# Shaping a minibinder against a DUF559 protein

The target is a DUF559 domain-containing protein from Rhizobiaceae. Its site spans a patch of β-strands with neighboring helices and loops, where aromatic and aliphatic side chains lie among many charged ones.

Target sequence: MRLDATDAEAIVWSHIRNRLLNGFKFRRQVPIGPYIADFVCQERKLVVELDGFQHAESSHDLVRDQYLNTLGYRVLRFWNQDVYSSLHDVLRHLVEVLEGRA

Starting binder, a helical design of 83 residues: MSEVEELEKVIKEVKEAIENGETDKEKLIKLYNKLKEVGKKLKDLYGDENFEEKAKNMSPEEVKQAVKKRLQRAEYLLSRLKQ

A model of the two together, with the target as the first chain:
Amino acid sequence: MRLDATDAEAIVWSHIRNRLLNGFKFRRQVPIGPYIADFVCQERKLVVELDGFQHAESSHDLVRDQYLNTLGYRVLRFWNQDVYSSLHDVLRHLVEVLEGRA
Amino acid sequence: MSEVEELEKVIKEVKEAIENGETDKEKLIKLYNKLKEVGKKLKDLYGDENFEEKAKNMSPEEVKQAVKKRLQRAEYLLSRLKQ
């Protein structure tokens, strides 16, 4: 729910909502099977997730990502700290992925 | 070789392995460690310190997913460093 969103999630949403990022449509807090994705661009079948540092290679995340891959989604993750400290770089890389350059 | 050039080389190696359908768990663990080590040289703190120990209890598919996730981090790092 938006009231429970992390600061990083709110920051990213403010830059990608309303097609602000190169016209791509994003939805937030999207249910996909048993999971809730932070952001989804359906046009590119891209799931964007924001991670805390300590959760990097959890088995739960690996299983979740594999499930999303079987449905045709690509999963792109950014570390919350990068959103706080390097938002420009995060958004630029996101655009690179959306446009097929990464 | 510069650290950025090393990162590019490792990214290319790992991408090729994934594209060629690598399934050998030990080779996948080695690829993960290559990405981790070059990230450490570039002061990137992202990653699991004990991946090799955790990998003992992972299936080859889980290790492959971890490699793909680490590769994605490496690509982000490269994007940042080249700009």

All structures and binding effects described here were predicted by computation, not measured. The binder met the site mainly through its fourth helix, and each mutant was built from and compared with the best design so far, the current lead.

## Helix 4 near the C-terminus

The first mutant was p.Tyr76Phe, at a helix 4 ring that lay against target Phe78, Asp82, Asp89, Val90 and His93. Predicted affinity increased, and this became the current lead. Phenylalanine kept the same neighbors. The tyrosine hydroxyl had made no hydrogen bond to the target, so removing it probably saved the cost of partly burying an unpaired polar group.

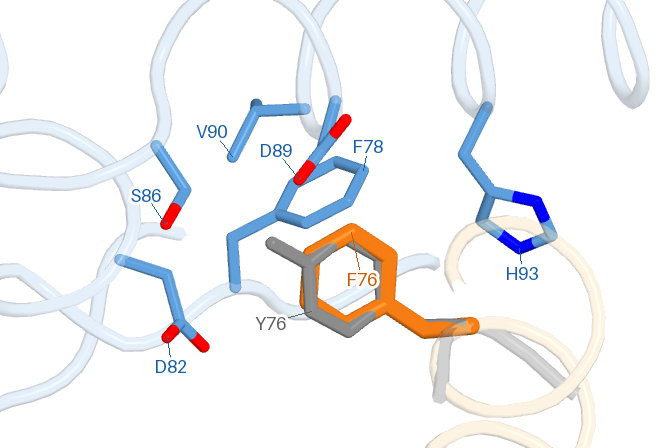
The p.Tyr76Phe swap near target Phe78, Val90 and His93, with the old side chain gray, the new one orange and target residues blue. These views use one predicted model apiece and draw its polar contacts as dashes; a bond that most other predictions lack is treated as absent in the text.

Next came p.Gln65Ser/p.Phe76Tyr/p.Ser79Glu. On either side of that ring, binder Gln65 had touched target Leu62 and Gln66 and hydrogen-bonded to Asn69, while binder Ser79 had rested on target His93 and bonded to Glu96. The predicted effect was strongly negative. No reliable binding arrangement emerged, so repulsion between the new glutamate and target Glu96 is only one possible cause.

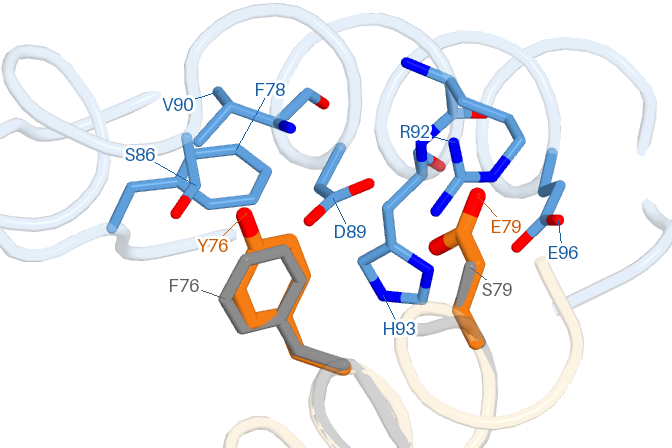
The p.Phe76Tyr/p.Ser79Glu swaps superimposed on the earlier pose, with target Phe78, His93 and Glu96.

The single swap p.Ser79Gln lengthened the side chain that had bonded to target Glu96, without adding charge. It was predicted to bind much more weakly. Glutamine reached target Arg92 and bonded to His93 instead, and binder Glu75 lost its salt bridge to target Arg74. The longer chain may have fitted poorly where the two helices meet.

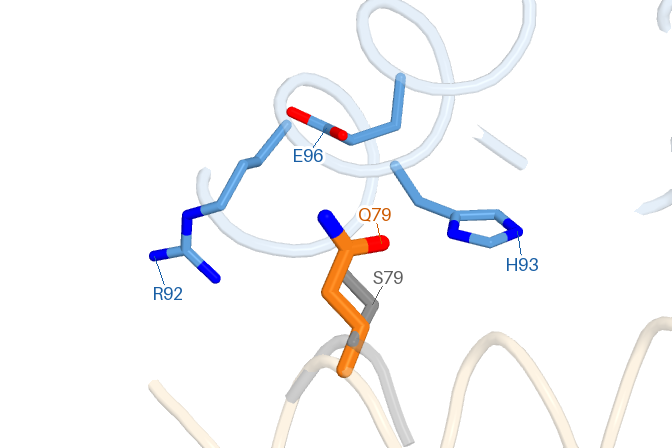
The p.Ser79Gln swap beside target Arg92, His93 and Glu96.

## The target's Glu57 loop and central strand

In p.Tyr32Lys/p.Gln65Ile/p.Ala66Val, the outgoing helix 2 tyrosine had hydrogen-bonded to target Glu57, and both helix 4 residues had touched target Leu62. Predicted affinity was essentially unchanged, and the current lead stayed. Lysine formed a salt bridge with Glu57, isoleucine met target Ser59, Leu62 and Asp65, and valine met Glu57 and Ser59. These contacts perhaps offset the losses, which included the bridge to target Arg74.

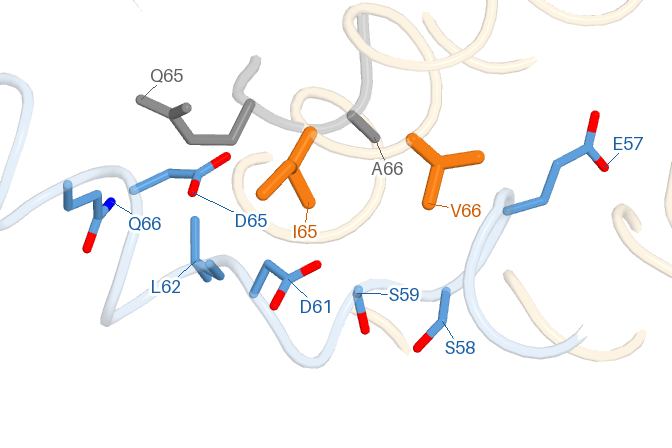
The p.Gln65Ile/p.Ala66Val swaps with target Glu57, Ser59, Leu62 and Asp65.

The mutant p.Lys69Tyr/p.Gln72Ser/p.Gln83Ala altered the middle of helix 4 and the tail. Binder Lys69 had paired with target Asp61 but also pressed against the positive Arg77. Binder Gln72 had bonded to the backbone of target Val75 and Arg77, and binder Gln83 to target Arg92. The combination was predicted to stabilize the complex, and all three swaps were carried forward.

Tyrosine lay against target Ala56, Glu57 and Arg77 and bonded to Trp79, whereas the serine and alanine only grazed the target. Binder Arg70 also gained a salt bridge to target Glu57. Replacing a repelling charge with a ring is a plausible explanation, although no swap was tested alone.

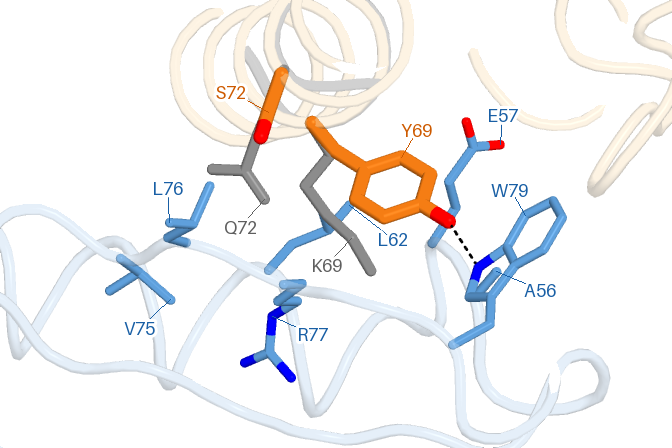
The p.Lys69Tyr/p.Gln72Ser swaps among target Glu57, Leu76, Arg77 and Trp79.

With p.Glu75Arg, the helix 4 partner of target Arg74 reversed its charge. Predicted affinity decreased. Two arginines now sat close together where a salt bridge had been, which likely accounts for the loss.

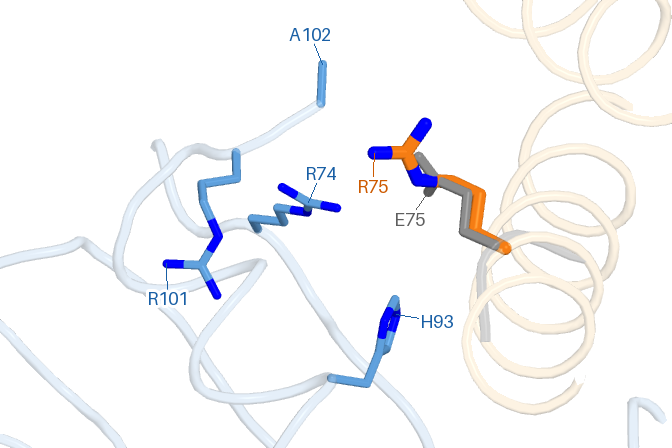
The p.Glu75Arg swap near target Arg74 and His93.

The same glutamate changed in p.Arg73Asn/p.Glu75Gly/p.Phe76Arg, along with the binder's Phe76 ring and its Arg73, which had touched target Trp79 and paired with Asp82. This mutant was far inferior by the score. It could not be placed confidently on the target. Lost salt bridges, a helix-loosening glycine and a charge facing a partly hydrophobic patch could all have contributed.

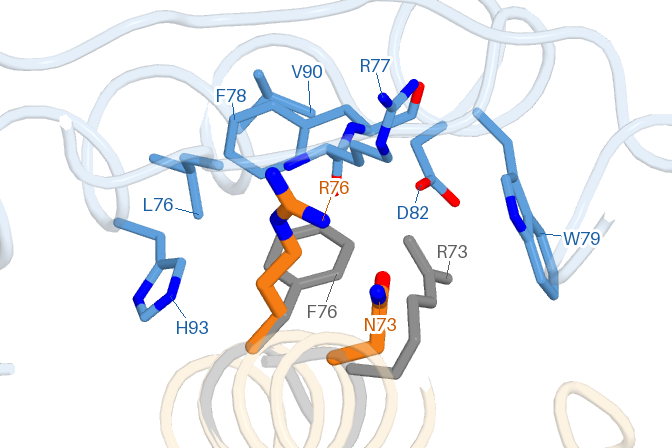
The p.Arg73Asn/p.Phe76Arg swaps overlaid on the earlier pose, with target Phe78, Trp79 and Asp82.

On helix 2, p.Tyr32Phe removed the hydroxyl that had bonded to target Glu57. The predicted effect was negative. The ring still touched Glu57, and binder Arg80 gained a bond to target Ser86. Since lysine had been tolerated here in combination, a polar partner for the glutamate seems to matter more than the ring.

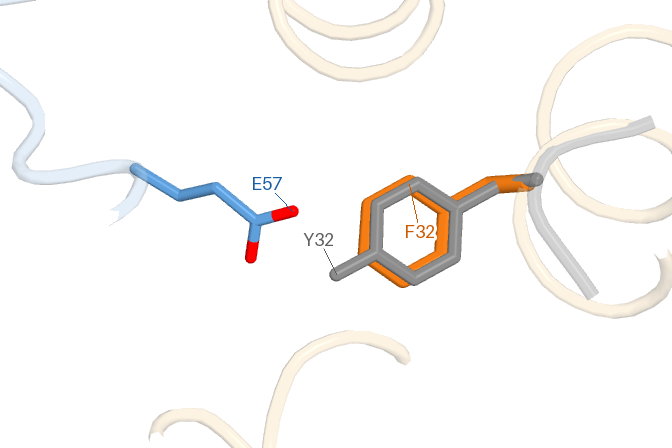
The p.Tyr32Phe swap next to target Glu57.

## The start of helix 4 and neighboring helix 3

On its own, p.Gln65Ser shortened a side chain that had spanned target Leu62, Asp65 and Gln66 and bonded to Asn69. The predicted effect was neutral, so the current lead kept glutamine. Serine bonded to the backbone of target Leu62 and Gln66, apparently an even trade at an accommodating position.

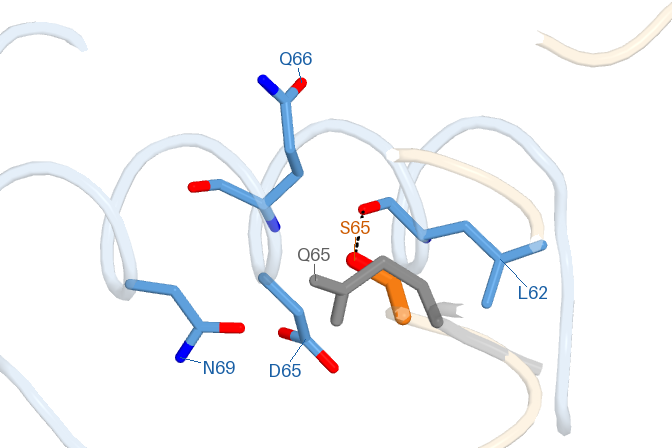
The p.Gln65Ser swap with target Leu62, Asp65, Gln66 and Asn69.

The swap p.Ala55Leu enlarged a helix 3 residue that had no persistent contact with the target. This mutant was predicted to bind more tightly and became the current lead. Leucine made no lasting contact either, but the interface shifted: binder Tyr46 reached target Ala56, binder Phe51 reached target Glu57, and binder Tyr69 bonded to that glutamate's backbone. Some other contacts lapsed, including that of binder Ala66 with target Leu62. The benefit was presumably indirect, through packing within the binder.

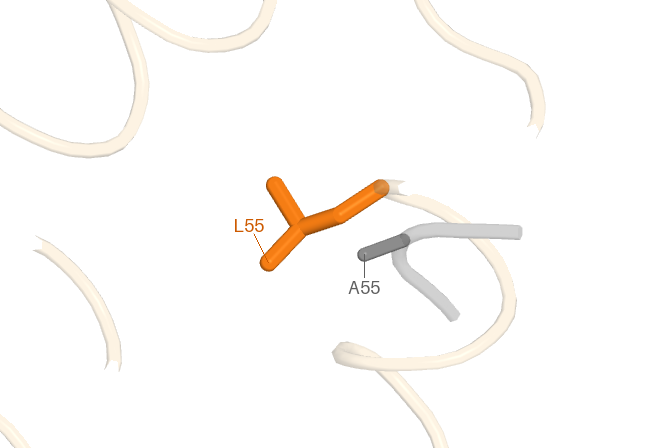
The p.Ala55Leu swap, with no target residue near enough to draw.

## Along the binding face of helix 4

In p.Glu61Arg/p.Arg70Lys/p.Phe76Val, the glutamate had only brushed target Gln66, the arginine had paired with target Glu57, and the phenylalanine had covered the patch around target Phe78. Predicted affinity decreased sharply. The new arginine remained peripheral and lysine preserved the salt bridge, but valine retained only target Phe78 and His93. Loss of the ring is the likeliest cause, though it was not isolated.

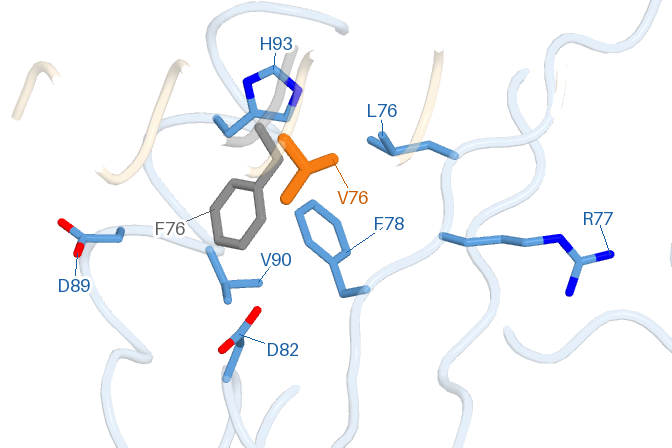
The p.Phe76Val swap facing target Phe78, Asp82, Val90 and His93.

The mutant p.Gln65Ser/p.Tyr69Lys/p.Phe76Tyr shortened the partner of target Asn69 and restored two starting residues, one replacing the tyrosine that had lain against target Glu57, Leu62 and Arg77. It was predicted to destabilize the complex severely. Lysine recovered target Asp61 but again crowded Arg77 with positive charge, and binder Arg73 lost its hold on target Asp51 and Arg77. As the serine swap had earlier been neutral, the two reversions probably carried the penalty.

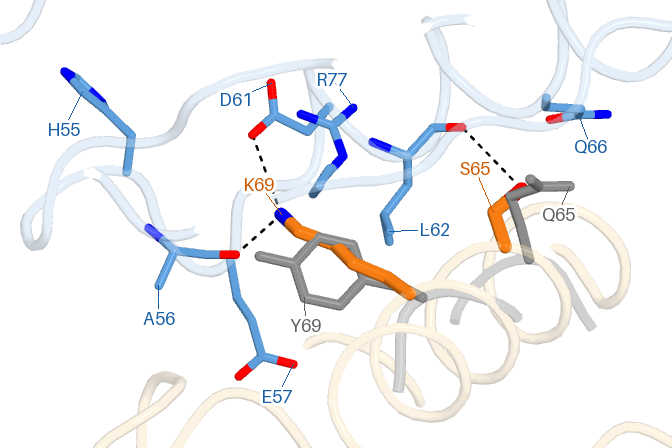
The p.Gln65Ser/p.Tyr69Lys swaps near target Asp61, Leu62 and Arg77.

Just past the helix, p.Ala83Leu replaced the terminal alanine, which had scarcely reached target Arg92. The predicted effect was large and negative. Leucine made equally little contact, so nothing local explains the result. Farther away, binder Tyr69 rearranged its contacts and binder Arg73 lost its bridge to target Asp51.

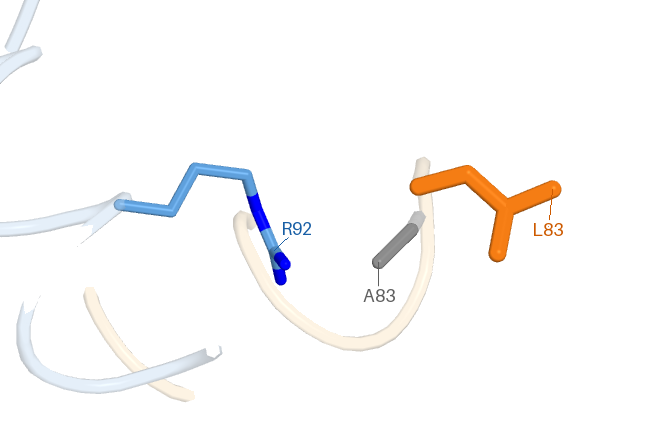
The p.Ala83Leu swap beside target Arg92.

The swaps p.Arg73Phe/p.Glu75Leu/p.Phe76Gln replaced the salt-bridge partners of target Asp51 and Arg74, together with the ring against target Phe78. This mutant was predicted to bind far more weakly. No trustworthy complex was obtained, but putting hydrophobic groups opposite charges and an amide opposite a ring probably spoiled the chemical match.

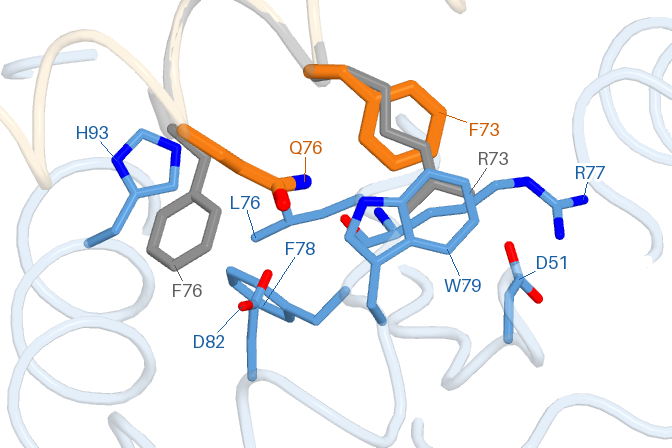
The p.Arg73Phe/p.Phe76Gln swaps placed on the earlier pose, with target Asp51, Phe78 and Trp79.

The swap p.Arg73Tyr changed only that arginine, which had paired with target Asp51, bonded to the Arg77 backbone and lain along Arg77 and Trp79. Predicted affinity decreased steeply. Tyrosine hydrogen-bonded to Asp51 and touched target Arg77, Phe78 and Trp79, which suggests that ring packing could not replace the charge and the backbone bond.

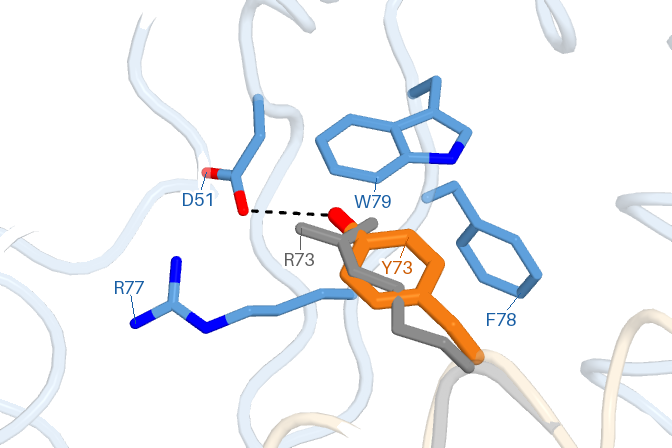
The p.Arg73Tyr swap among target Asp51, Arg77, Phe78 and Trp79.

## Around the rim of the site

On helix 3, p.Phe51Tyr added a hydroxyl to a ring that had touched target Glu57. It was level with the current lead by the score and was not kept. Tyrosine made the same contact without a hydrogen bond to the target, so the hydroxyl seemingly added little.

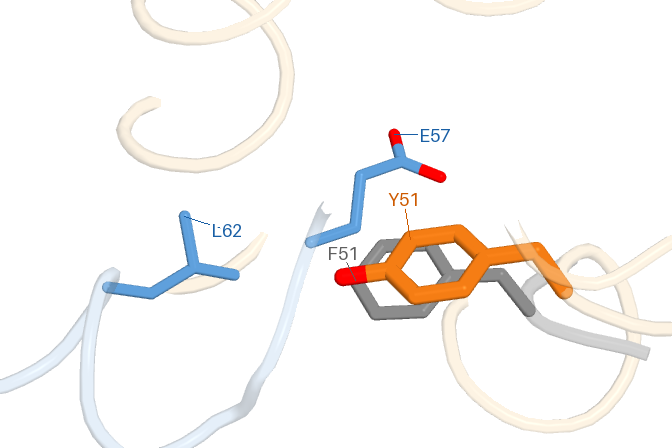
The p.Phe51Tyr swap with target Glu57 and Leu62.

With p.Ser79Leu, a hydrophobic residue replaced the serine that had touched target His93, bonded to Glu96 and, through its own backbone, bonded to Arg92. The swap was predicted to destabilize the complex greatly. Leucine touched target Asp89, Arg92 and His93 but made neither hydrogen bond, and binder Arg73 switched from target Asp51 to Asp82. As with glutamine, extra bulk may have nudged the helix out of place.

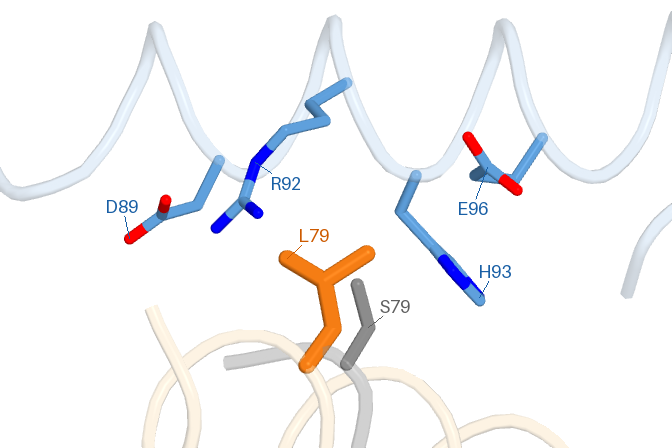
The p.Ser79Leu swap against target Asp89, Arg92, His93 and Glu96.

The swap p.Lys68Gln neutralized a helix 4 residue in marginal contact with target Asn69. This mutant was inferior by the score. Glutamine was just as marginal, while binder Arg73 again left target Asp51 and Arg77 for Asp82. The contacts do not show how the two changes were linked.

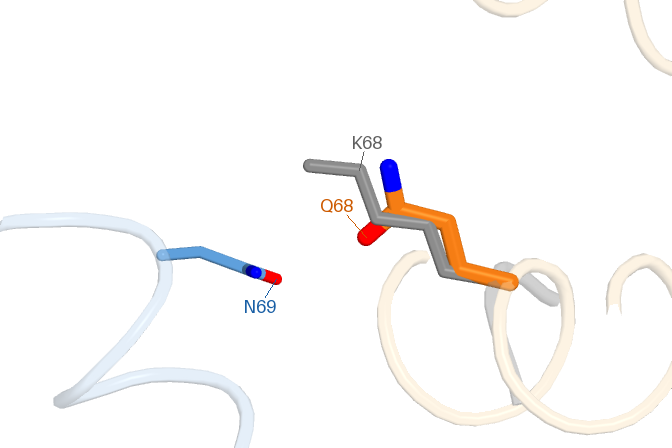
The p.Lys68Gln swap near target Asn69.

In p.Leu45Val/p.Phe51Leu/p.Ala83Ser, the loop leucine had skimmed target Phe53, the phenylalanine had touched target Glu57, and the alanine had grazed target Arg92. The predicted effect was strongly negative. Valine had no stable contact, leucine still met Glu57, and serine gained a bond to Arg92. These modest changes do not explain so large a loss, which might instead reflect poorer packing inside the binder.

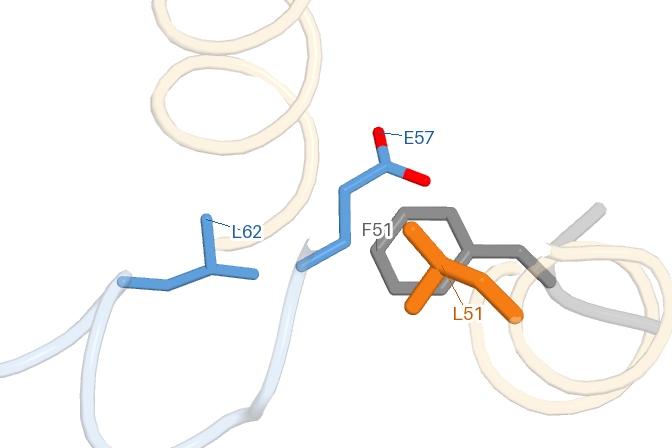
The p.Phe51Leu swap beside target Glu57 and Leu62.

## The whole interface

The best design was p.Ala55Leu/p.Lys69Tyr/p.Gln72Ser/p.Tyr76Phe/p.Gln83Ala, which was predicted to bind far more tightly than the start and had a confidently modelled interface.

Final sequence: MSEVEELEKVIKEVKEAIENGETDKEKLIKLYNKLKEVGKKLKDLYGDENFEEKLKNMSPEEVKQAVKYRLSRAEFLLSRLKA

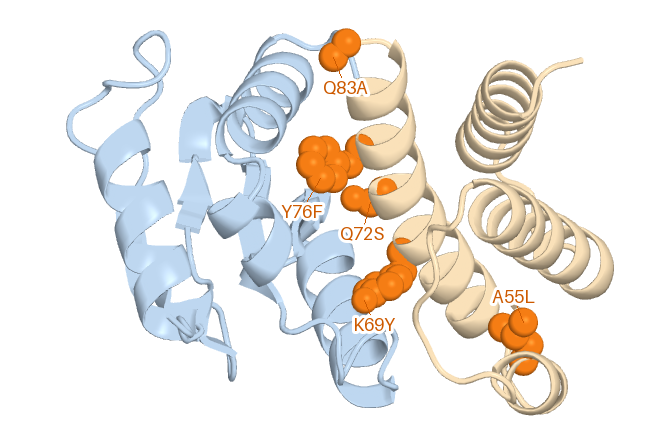
The final complex, with the target pale blue, the binder pale orange and side chains that differ from the start as orange spheres.

The predictions favor a binder whose helix 4 carries the interface: phenylalanine at 76 against target Phe78, Val90 and His93, arginine at 73 reaching target Asp51, glutamate at 75 opposite target Arg74, and a small serine at 79 bonding to target Glu96. Tyrosine appears preferable to lysine at binder position 69, beside target Arg77, though that evidence comes only from combined swaps. Around target Glu57, the predictions favor a hydrogen-bond donor at binder position 32, with leucine at 55 probably helping indirectly. Binder position 65 tolerates variety, and 51 accepts phenylalanine or tyrosine.

They argue against positive charges facing target Arg74 or Arg77, larger side chains at binder position 79, leucine at 83, glutamine at 68, and giving up either the ring at 76 or the charge at 73.